# Designing an antibody Fv against a cyclophilin-like domain

The target is a cyclophilin-like domain-containing protein from Coriobacteriia.

Target sequence (residues written without a prefix): MTTIKLVFGNTEVFAQPNDSQTAKAFAEKLPVTIPVGGTGIDFCGRMPFALPYDEADVHSGWVNGDVNYNPHGGWFAVLYGDEEHSGRYGDQVVMGRIEGSELAKVQSLDGDFDLRIELA

Starting Fv (heavy chain H: and light chain L:, each numbered sequentially): VH: QVQLVQSGAEVKKPGSSVKVSCKASGYTFIYDWSSWVRQAPGQGLEWIGGIFPNNGKANYNAKFQGRVTITVDKSTTTAYMELSSLRSEDTAVYFCARPDHLHSPHELRVWGQGTTVTVSS VL: DIQMTQSPSSLSASVGDRVTITCKASQSVDGYIAWYQQKPGKAPKFLIYAASYRASGVPDRFSGSGSGTDFTLTISSLQPEDFATYFCQQDYSRSSTFGQGTKLEIK

Modelled complex:
Amino acid sequence: MTTIKLVFGNTEVFAQPNDSQTAKAFAEKLPVTIPVGGTGIDFCGRMPFALPYDEADVHSGWVNGDVNYNPHGGWFAVLYGDEEHSGRYGDQVVMGRIEGSELAKVQSLDGDFDLRIELA
Amino acid sequence: QVQLVQSGAEVKKPGSSVKVSCKASGYTFIYDWSSWVRQAPGQGLEWIGGIFPNNGKANYNAKFQGRVTITVDKSTTTAYMELSSLRSEDTAVYFCARPDHLHSPHELRVWGQGTTVTVSS
Amino acid sequence: DIQMTQSPSSLSASVGDRVTITCKASQSVDGYIAWYQQKPGKAPKFLIYAASYRASGVPDRFSGSGSGTDFTLTISSLQPEDFATYFCQQDYSRSSTFGQGTKLEIK
Repeated sequence: MTTIKLVFGNTEVFAQPNDSQTAKAFAEKLPVTIPVGGTGIDFCGRMPFALPYDEADVHSGWVNGDVNYNPHGGWFAVLYGDEEHSGRYGDQVVMGRIEGSELAKVQSLDGDFDLRIELA
Repeated sequence: QVQLVQSGAEVKKPGSSVKVSCKASGYTFIYDWSSWVRQAPGQGLEWIGGIFPNNGKANYNAKFQGRVTITVDKSTTTAYMELSSLRSEDTAVYFCARPDHLHSPHELRVWGQGTTVTVSS
Repeated sequence: DIQMTQSPSSLSASVGDRVTITCKASQSVDGYIAWYQQKPGKAPKFLIYAASYRASGVPDRFSGSGSGTDFTLTISSLQPEDFATYFCQQDYSRSSTFGQGTKLEIK
């Protein structure tokens, strides 16, 4: 199984990529460092490269734990909060999901990070 | 439906401060950026800054850093922009706007009506 | 700061004309450009984002293109309601900037 490691300072968080062309292309770009800021419901930053995607995969809303690309806005995001009110936020392409018990690690983080992302 | 209603026009002396309010309705206030832009007479648009109400994260145009403070009152769904040490070149229409987008305070989809601030002696 | 330069600063055109307005960034902004329309005494209206996507409710006579530093807004057949000032905006950096505007007047 392929696993992606997200390094928020001293905290390592593991995610499983999906089988989409977007997730595969993202994995080919790793390792990468993305400056991200926390909003209280996600950590997001500008995706430093364009990724291929299917328009059929572009949707609104998320599930907490989603690791997403926003192709129209050019964002990378780790979504960890408020999924019940997420439905008004479009431009979501899921690339992966944070592993089960790992979500609490992300939810406990606050502030800005130079997020290091690598294959585990 | 979605509305941003700003406070009324202000006339100010140089060296004073102004605080413009922007009352929001018709959407979930705390999960949407509240952004501010100004337009001097006969001039273009200038981005001032924005705030994400949920955690109070604020981004400012460096030109205004040190003179501008953007705040929110979650209970009244109202955003505020305060500009201090006013000069004549601060005379402008000040707009609040919302991007209706989680990640960007800049794609300004909905705008308030504008607040004219005149700085003169 | 990333400076945005529009051209022309003004132009005159007739109903039915095709109009192109350009916007040049002082450094690459990838595709992160928005376009706005503003009529006198009114707040700006959001038209185009990410260089080429139309905002909801914007007629398909408006189109945007470009990448890197050079961008265009095209109105394929001018209507009377299209006479306004148009602004581009870079959404690439955390401190966004606008072009100086292009005034489109009826001939």

Every structure and binding outcome described here comes from computation, not from experiment.

## CDR-H2 and neighboring CDR-H1

Trial 1. H:F52 rests against target T39. What does adding a hydroxyl with H:F52Y do?

Result: The substitution is predicted to be neutral, so the starting design remains the parent, the design on which the next trial builds. The ring now lies against I41 instead of T39, which looks like an even trade.

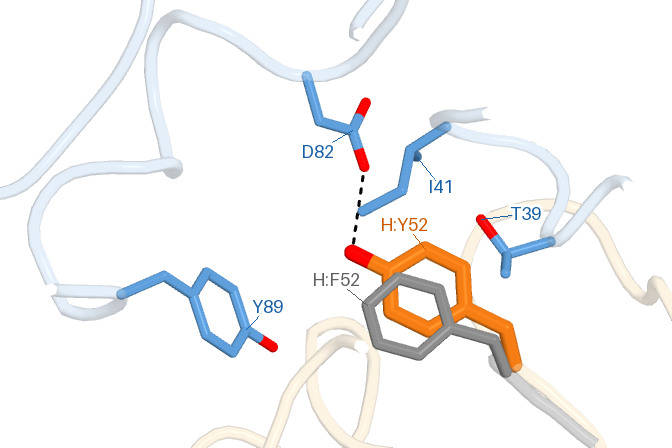
H:F52Y near T39, I41, D82 and Y89, with the old binder overlaid on the new pose (old side chain gray, new one orange, target residues blue). Here and below, any dashes link polar atoms that lie close in one sampled model; some don't hold up in repeat predictions, and the text doesn't count them.

Trial 2. H:N54 hydrogen-bonds to the backbone of T39. How does H:N54K fare?

Result: Computed binding goes up, and this design becomes the parent. Lysine gives up the hydrogen bond but packs along G40 and I41 and forms a salt bridge with D82, while H:Y31 gains contacts with D82, H85 and Y89. Reaching nonpolar I41 probably helps, and the charge pairing may add to that.

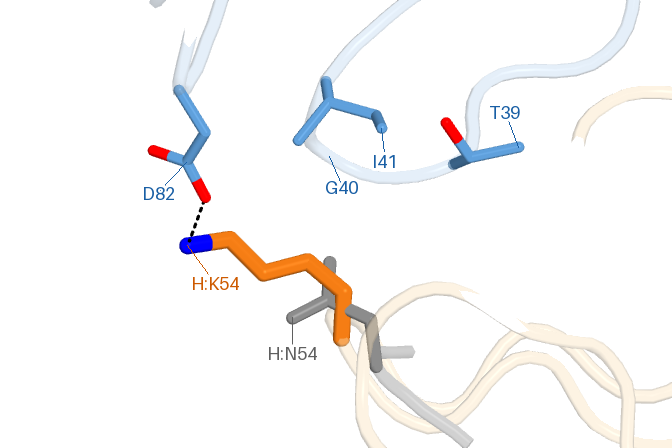
H:N54K beside T39, G40, I41 and D82.

Trial 3. H:N55 hydrogen-bonds to the backbone of G38 and T39 and nestles against T39 and G40. What follows from H:N55R?

Result: The substitution is predicted to be deleterious and is dropped. Arginine forms salt bridges with D110 and D112, but loses the T39 hydrogen bond and the G40 contact, and H:K57 no longer pairs with D112. A compact amide seems better suited to this stretch of backbone.

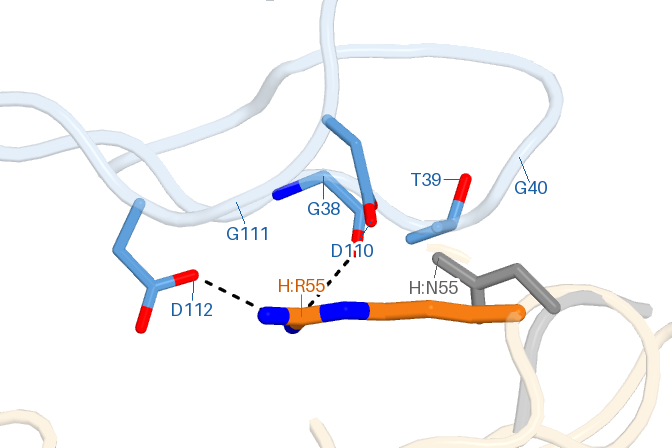
H:N55R with G38, T39, G40, D110 and D112.

Trial 4. H:Y31 touches I41, D82, H85 and Y89. H:K54 contacts G40, I41 and D82, and H:N55 lies along G38 to G40. What happens when H:Y31G, H:K54L and H:N55R are combined?

Result: Computed binding goes down sharply, and the parent stays. The complex cannot be modelled reliably, so no new contacts can be assigned. Removing the well-connected tyrosine is a plausible cost, but this trial does not separate the three substitutions.

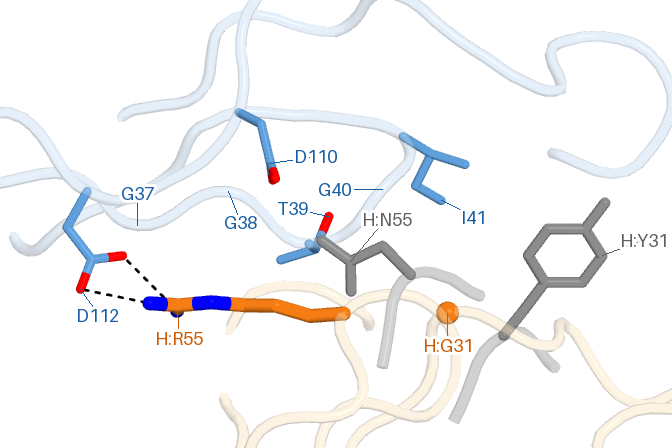
H:N55R and H:Y31G with target G37 to I41, D110 and D112.

Trial 5. H:K54 lies against G40 and I41 and pairs with D82. What is the effect of H:K54V alone?

Result: It is predicted to be strongly deleterious, and lysine is retained. With no trustworthy binding orientation, contacts cannot explain the drop. Valine removes the charge, but it is also short and branches next to the backbone, a shape that may fit this loop poorly.

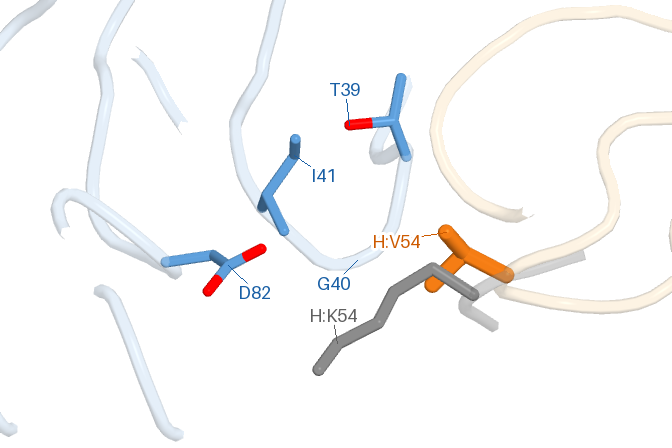
H:K54V near T39, G40, I41 and D82.

## CDR-H3 and CDR-L3

Trial 6. H:D100 forms a salt bridge with R88. How does the matching amide, H:D100N, compare?

Result: Computed binding goes down, so aspartate stays. Asparagine makes no lasting contact with the target. Because the two side chains are nearly the same size, the negative charge facing R88 is probably what matters.

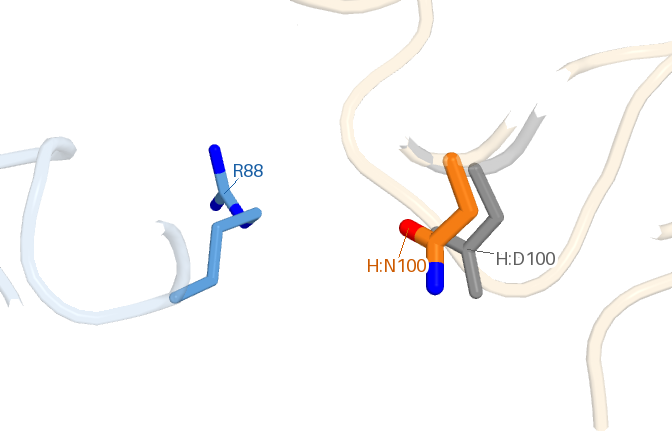
H:D100N and target R88.

Trial 7. L:Y92 only grazes R46. What does L:Y92V do?

Result: The change is predicted to be neutral and is not carried forward. Valine brushes R46 just as lightly, suggesting that the aromatic ring contributes little in this parent.

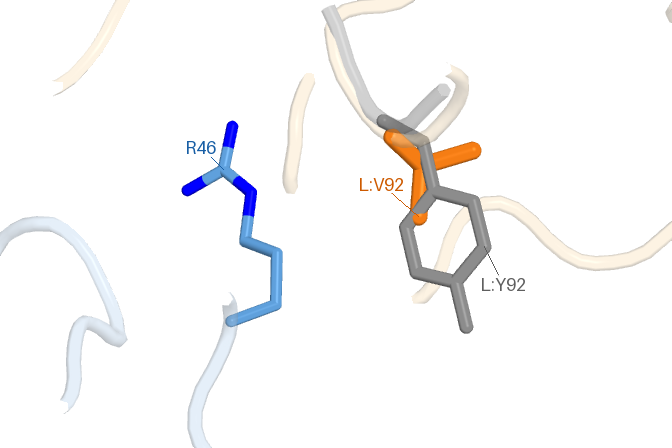
L:Y92V and target R46.

Trial 8. H:S104 sits against W75. What happens with the more hydrophobic H:S104V?

Result: The substitution is predicted to be deleterious, and the parent is unchanged. Valine also sits against W75, so the contacts do not explain the loss. The loop may simply accommodate a small polar residue better.

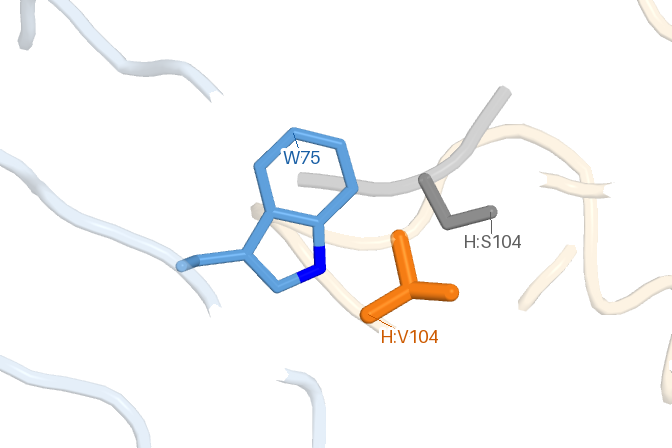
H:S104V and target W75.

## Heavy-chain contacts with D112, I41 and the H85 helix

Trial 9. H:K57 makes a salt bridge with D112. How does H:K57N fare?

Result: Computed binding stays about level, and the parent keeps lysine. Asparagine hydrogen-bonds to D112 and the G38 backbone, while H:D32 gains a salt bridge with R88. These polar contacts may compensate for the lost charge pair.

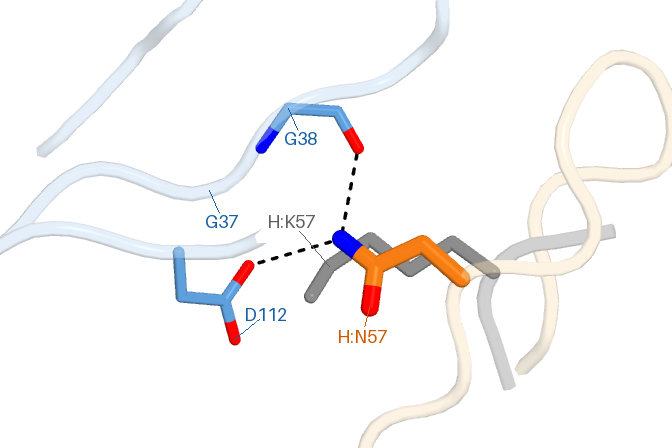
H:K57N with G37, G38 and D112.

Trial 10. H:Y31 contacts I41, D82, H85 and Y89, H:K57 pairs with D112, and H:L102 leans on I41 and W62. What comes of combining H:Y31T, H:K57Y and H:L102I?

Result: The set is predicted to be strongly deleterious and is discarded. Threonine still meets I41, D82 and Y89 but loses H85 and the hydrogen bond to D82. H:Y57 hydrogen-bonds to D112, H:I102 adds Y89, and the salt bridge from H:K54 to D82 disappears. A looser hold around D82 and H85 could be responsible, although no single substitution can be blamed.

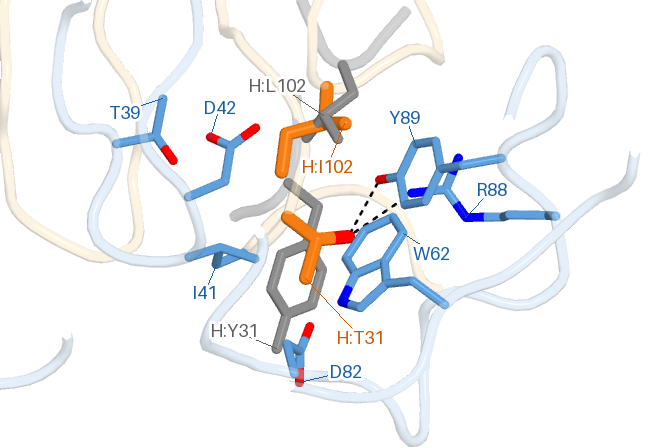
H:Y31T and H:L102I among target residues including I41, W62, D82 and Y89.

Trial 11. H:T28, in CDR-H1, has no persistent contact with the target. What does H:T28D do?

Result: It is predicted to be beneficial and joins H:N54K in the parent. Aspartate hydrogen-bonds to H85, the backbone of H:Y31 bonds to R88, and H:F52 reaches I41. An acidic hydrogen-bond acceptor likely suits a helix that presents histidine and arginine.

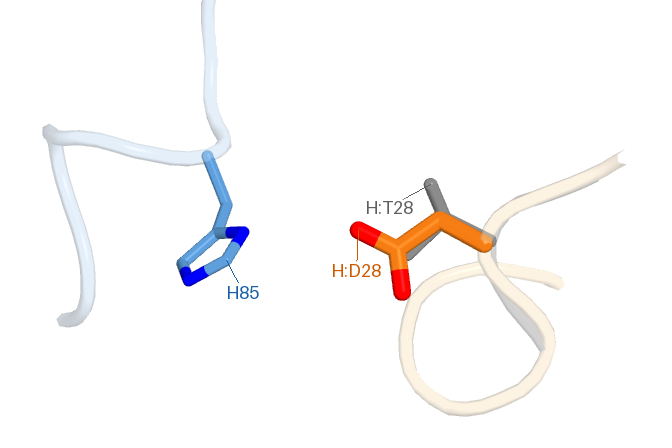
H:T28D and target H85.

## CDR-L3 at the edge of the site

Trial 12. L:S93 does not consistently touch the target either. What does L:S93R do?

Result: Computed binding goes down steeply, and serine stays. Arginine forms a salt bridge with D114, but the heavy chain loses hydrogen bonds from H:Y31 to R88 and from H:N55 to G38, along with the packing of H:K57 against G37. Accommodating the long side chain may shift the Fv away from more useful contacts.

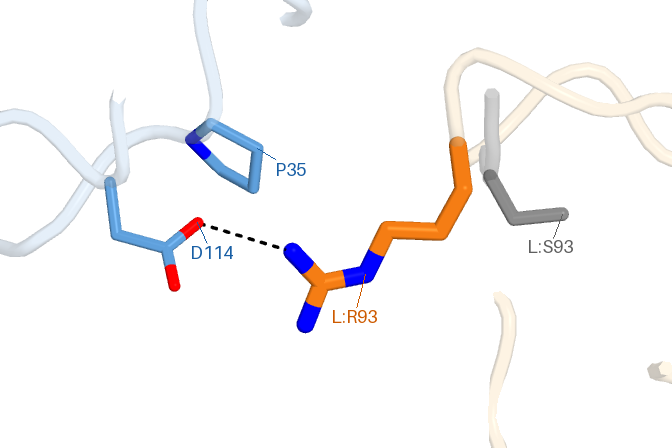
L:S93R near P35 and D114, with the old binder overlaid on the new pose.

## The hydrophobic patch around I41

Trial 13. H:S34 has no regular target partner, H:K54 contacts I41 and pairs with D82, and H:L102 touches I41, W62 and Y89. How do H:S34I, H:K54L and H:L102I fare together?

Result: Computed binding goes up, and all three enter the parent. H:I34 still has no target partner, H:L54 keeps I41 without the salt bridge, and H:I102 fits against T39, I41 and Y89. Nearby, H:D28 pairs with R88 and H:Y31 hydrogen-bonds to H85.

Nonpolar packing and a reseated CDR-H1 may explain the gain, but the credit cannot be divided. H:K54L and H:L102I each appear in an earlier deleterious set, which shows how little a combined result says about one member.

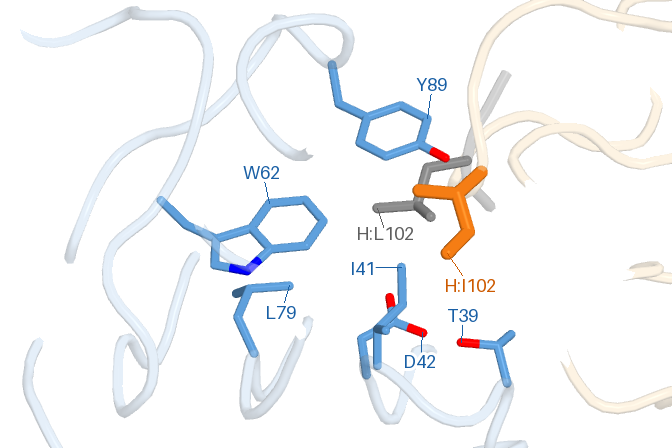
H:L102I with T39, I41, D42, W62, L79 and Y89.

Trial 14. H:I102 is in contact with T39, I41 and Y89. What is the effect of H:I102P?

Result: Proline is predicted to be strongly deleterious and is not kept. It touches W62 and Y89 but leaves T39 and I41. The H:D28 salt bridge and the H:Y31 hydrogen bonds to D82 and H85 also vanish. Proline's constrained backbone may reshape CDR-H3 and unsettle the neighboring loop.

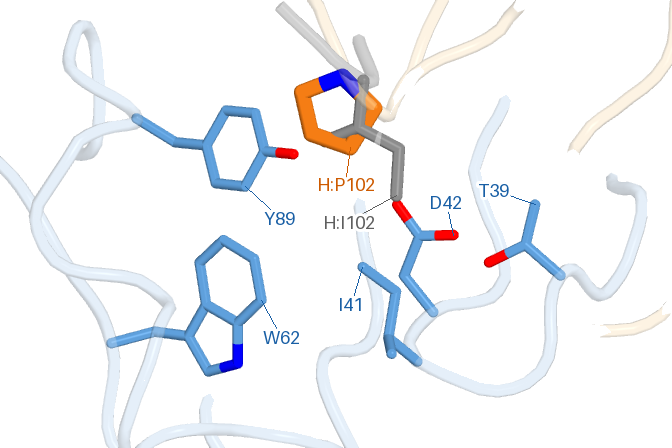
H:I102P with T39, I41, D42, W62 and Y89.

## CDR-L3 facing R46 and D112

Trial 15. L:D91 hydrogen-bonds to R46 through its own backbone. How does L:D91Y compare?

Result: Computed binding goes down, leaving the parent as it is. The backbone bond survives, but H:H103 no longer packs against N70. The contacts explain little here. Tyrosine may crowd CDR-H3, or a negative charge near R46 may help even without a salt bridge.

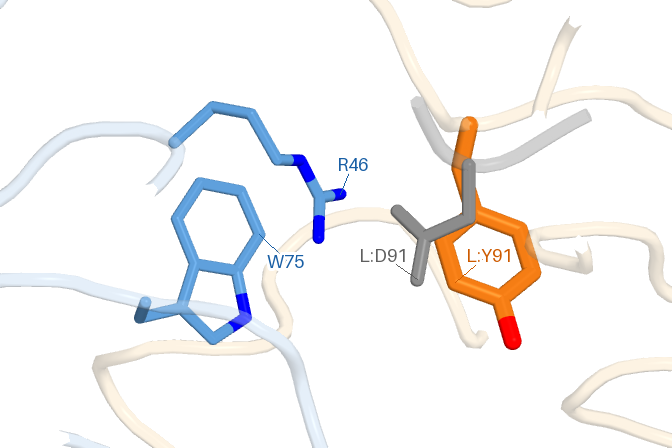
L:D91Y with R46 and W75.

Trial 16. L:R94 forms a salt bridge with D112. What happens with L:R94N?

Result: The substitution is predicted to be strongly deleterious, so arginine stays. Asparagine finds no stable partner on the target, and the heavy chain loses contacts from H:D28 to R88 and H:L54 to I41, plus the H:Y31 hydrogen bond to H85. The arginine probably helps orient the whole Fv. Unlike the asparagine in H:K57N, this one does not keep hold of D112.

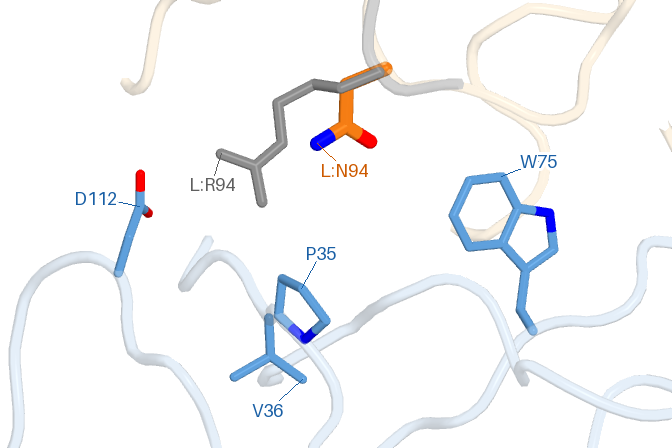
L:R94N with P35, V36, W75 and D112.

## The whole interface

The best design comes from trial 13 and carries H:T28D, H:S34I, H:N54L and H:L102I relative to the start. Its predicted binding is far better than that of the starting Fv, and its interface is modelled with confidence.

Final sequence: VH: QVQLVQSGAEVKKPGSSVKVSCKASGYDFIYDWISWVRQAPGQGLEWIGGIFPLNGKANYNAKFQGRVTITVDKSTTTAYMELSSLRSEDTAVYFCARPDHIHSPHELRVWGQGTTVTVSS VL: DIQMTQSPSSLSASVGDRVTITCKASQSVDGYIAWYQQKPGKAPKFLIYAASYRASGVPDRFSGSGSGTDFTLTISSLQPEDFATYFCQQDYSRSSTFGQGTKLEIK

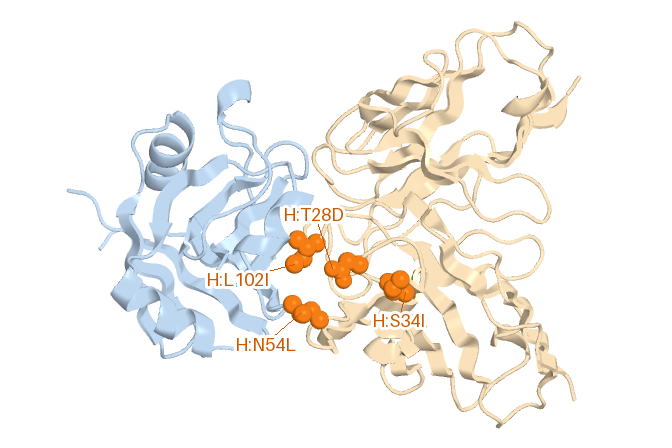
The final complex, with the target pale blue, the binder pale orange and the side chains that differ from the start as orange spheres.

Around target H85 and R88, the predictions favor acidic side chains at H:28 and H:100. Tyrosine at H:31 links this helix to D82 and Y89, although it is replaced only in combined trials. At D112, they favor arginine at L:94 and a residue at H:57 that keeps a polar contact, either lysine or asparagine.

Around I41, the favored combination has leucine at H:54 and isoleucine at H:102, together with isoleucine at H:34, which makes no direct contact. Lysine at H:54 also improves on asparagine, and H:52 accepts phenylalanine or tyrosine. Compact polar residues are preferred at H:55 (asparagine, along the G38 to G40 backbone), H:104 (serine) and L:91 (aspartate, near R46). H:H103 contacts D42, C44, N70, W75 and Q92, but its importance is untested.

The predictions argue against valine at H:54 or H:104, proline at H:102, tyrosine at L:91, and removing the charge at H:100 or L:94. They also disfavor arginine at H:55 or L:93, where new salt bridges come with the loss of existing backbone hydrogen bonds.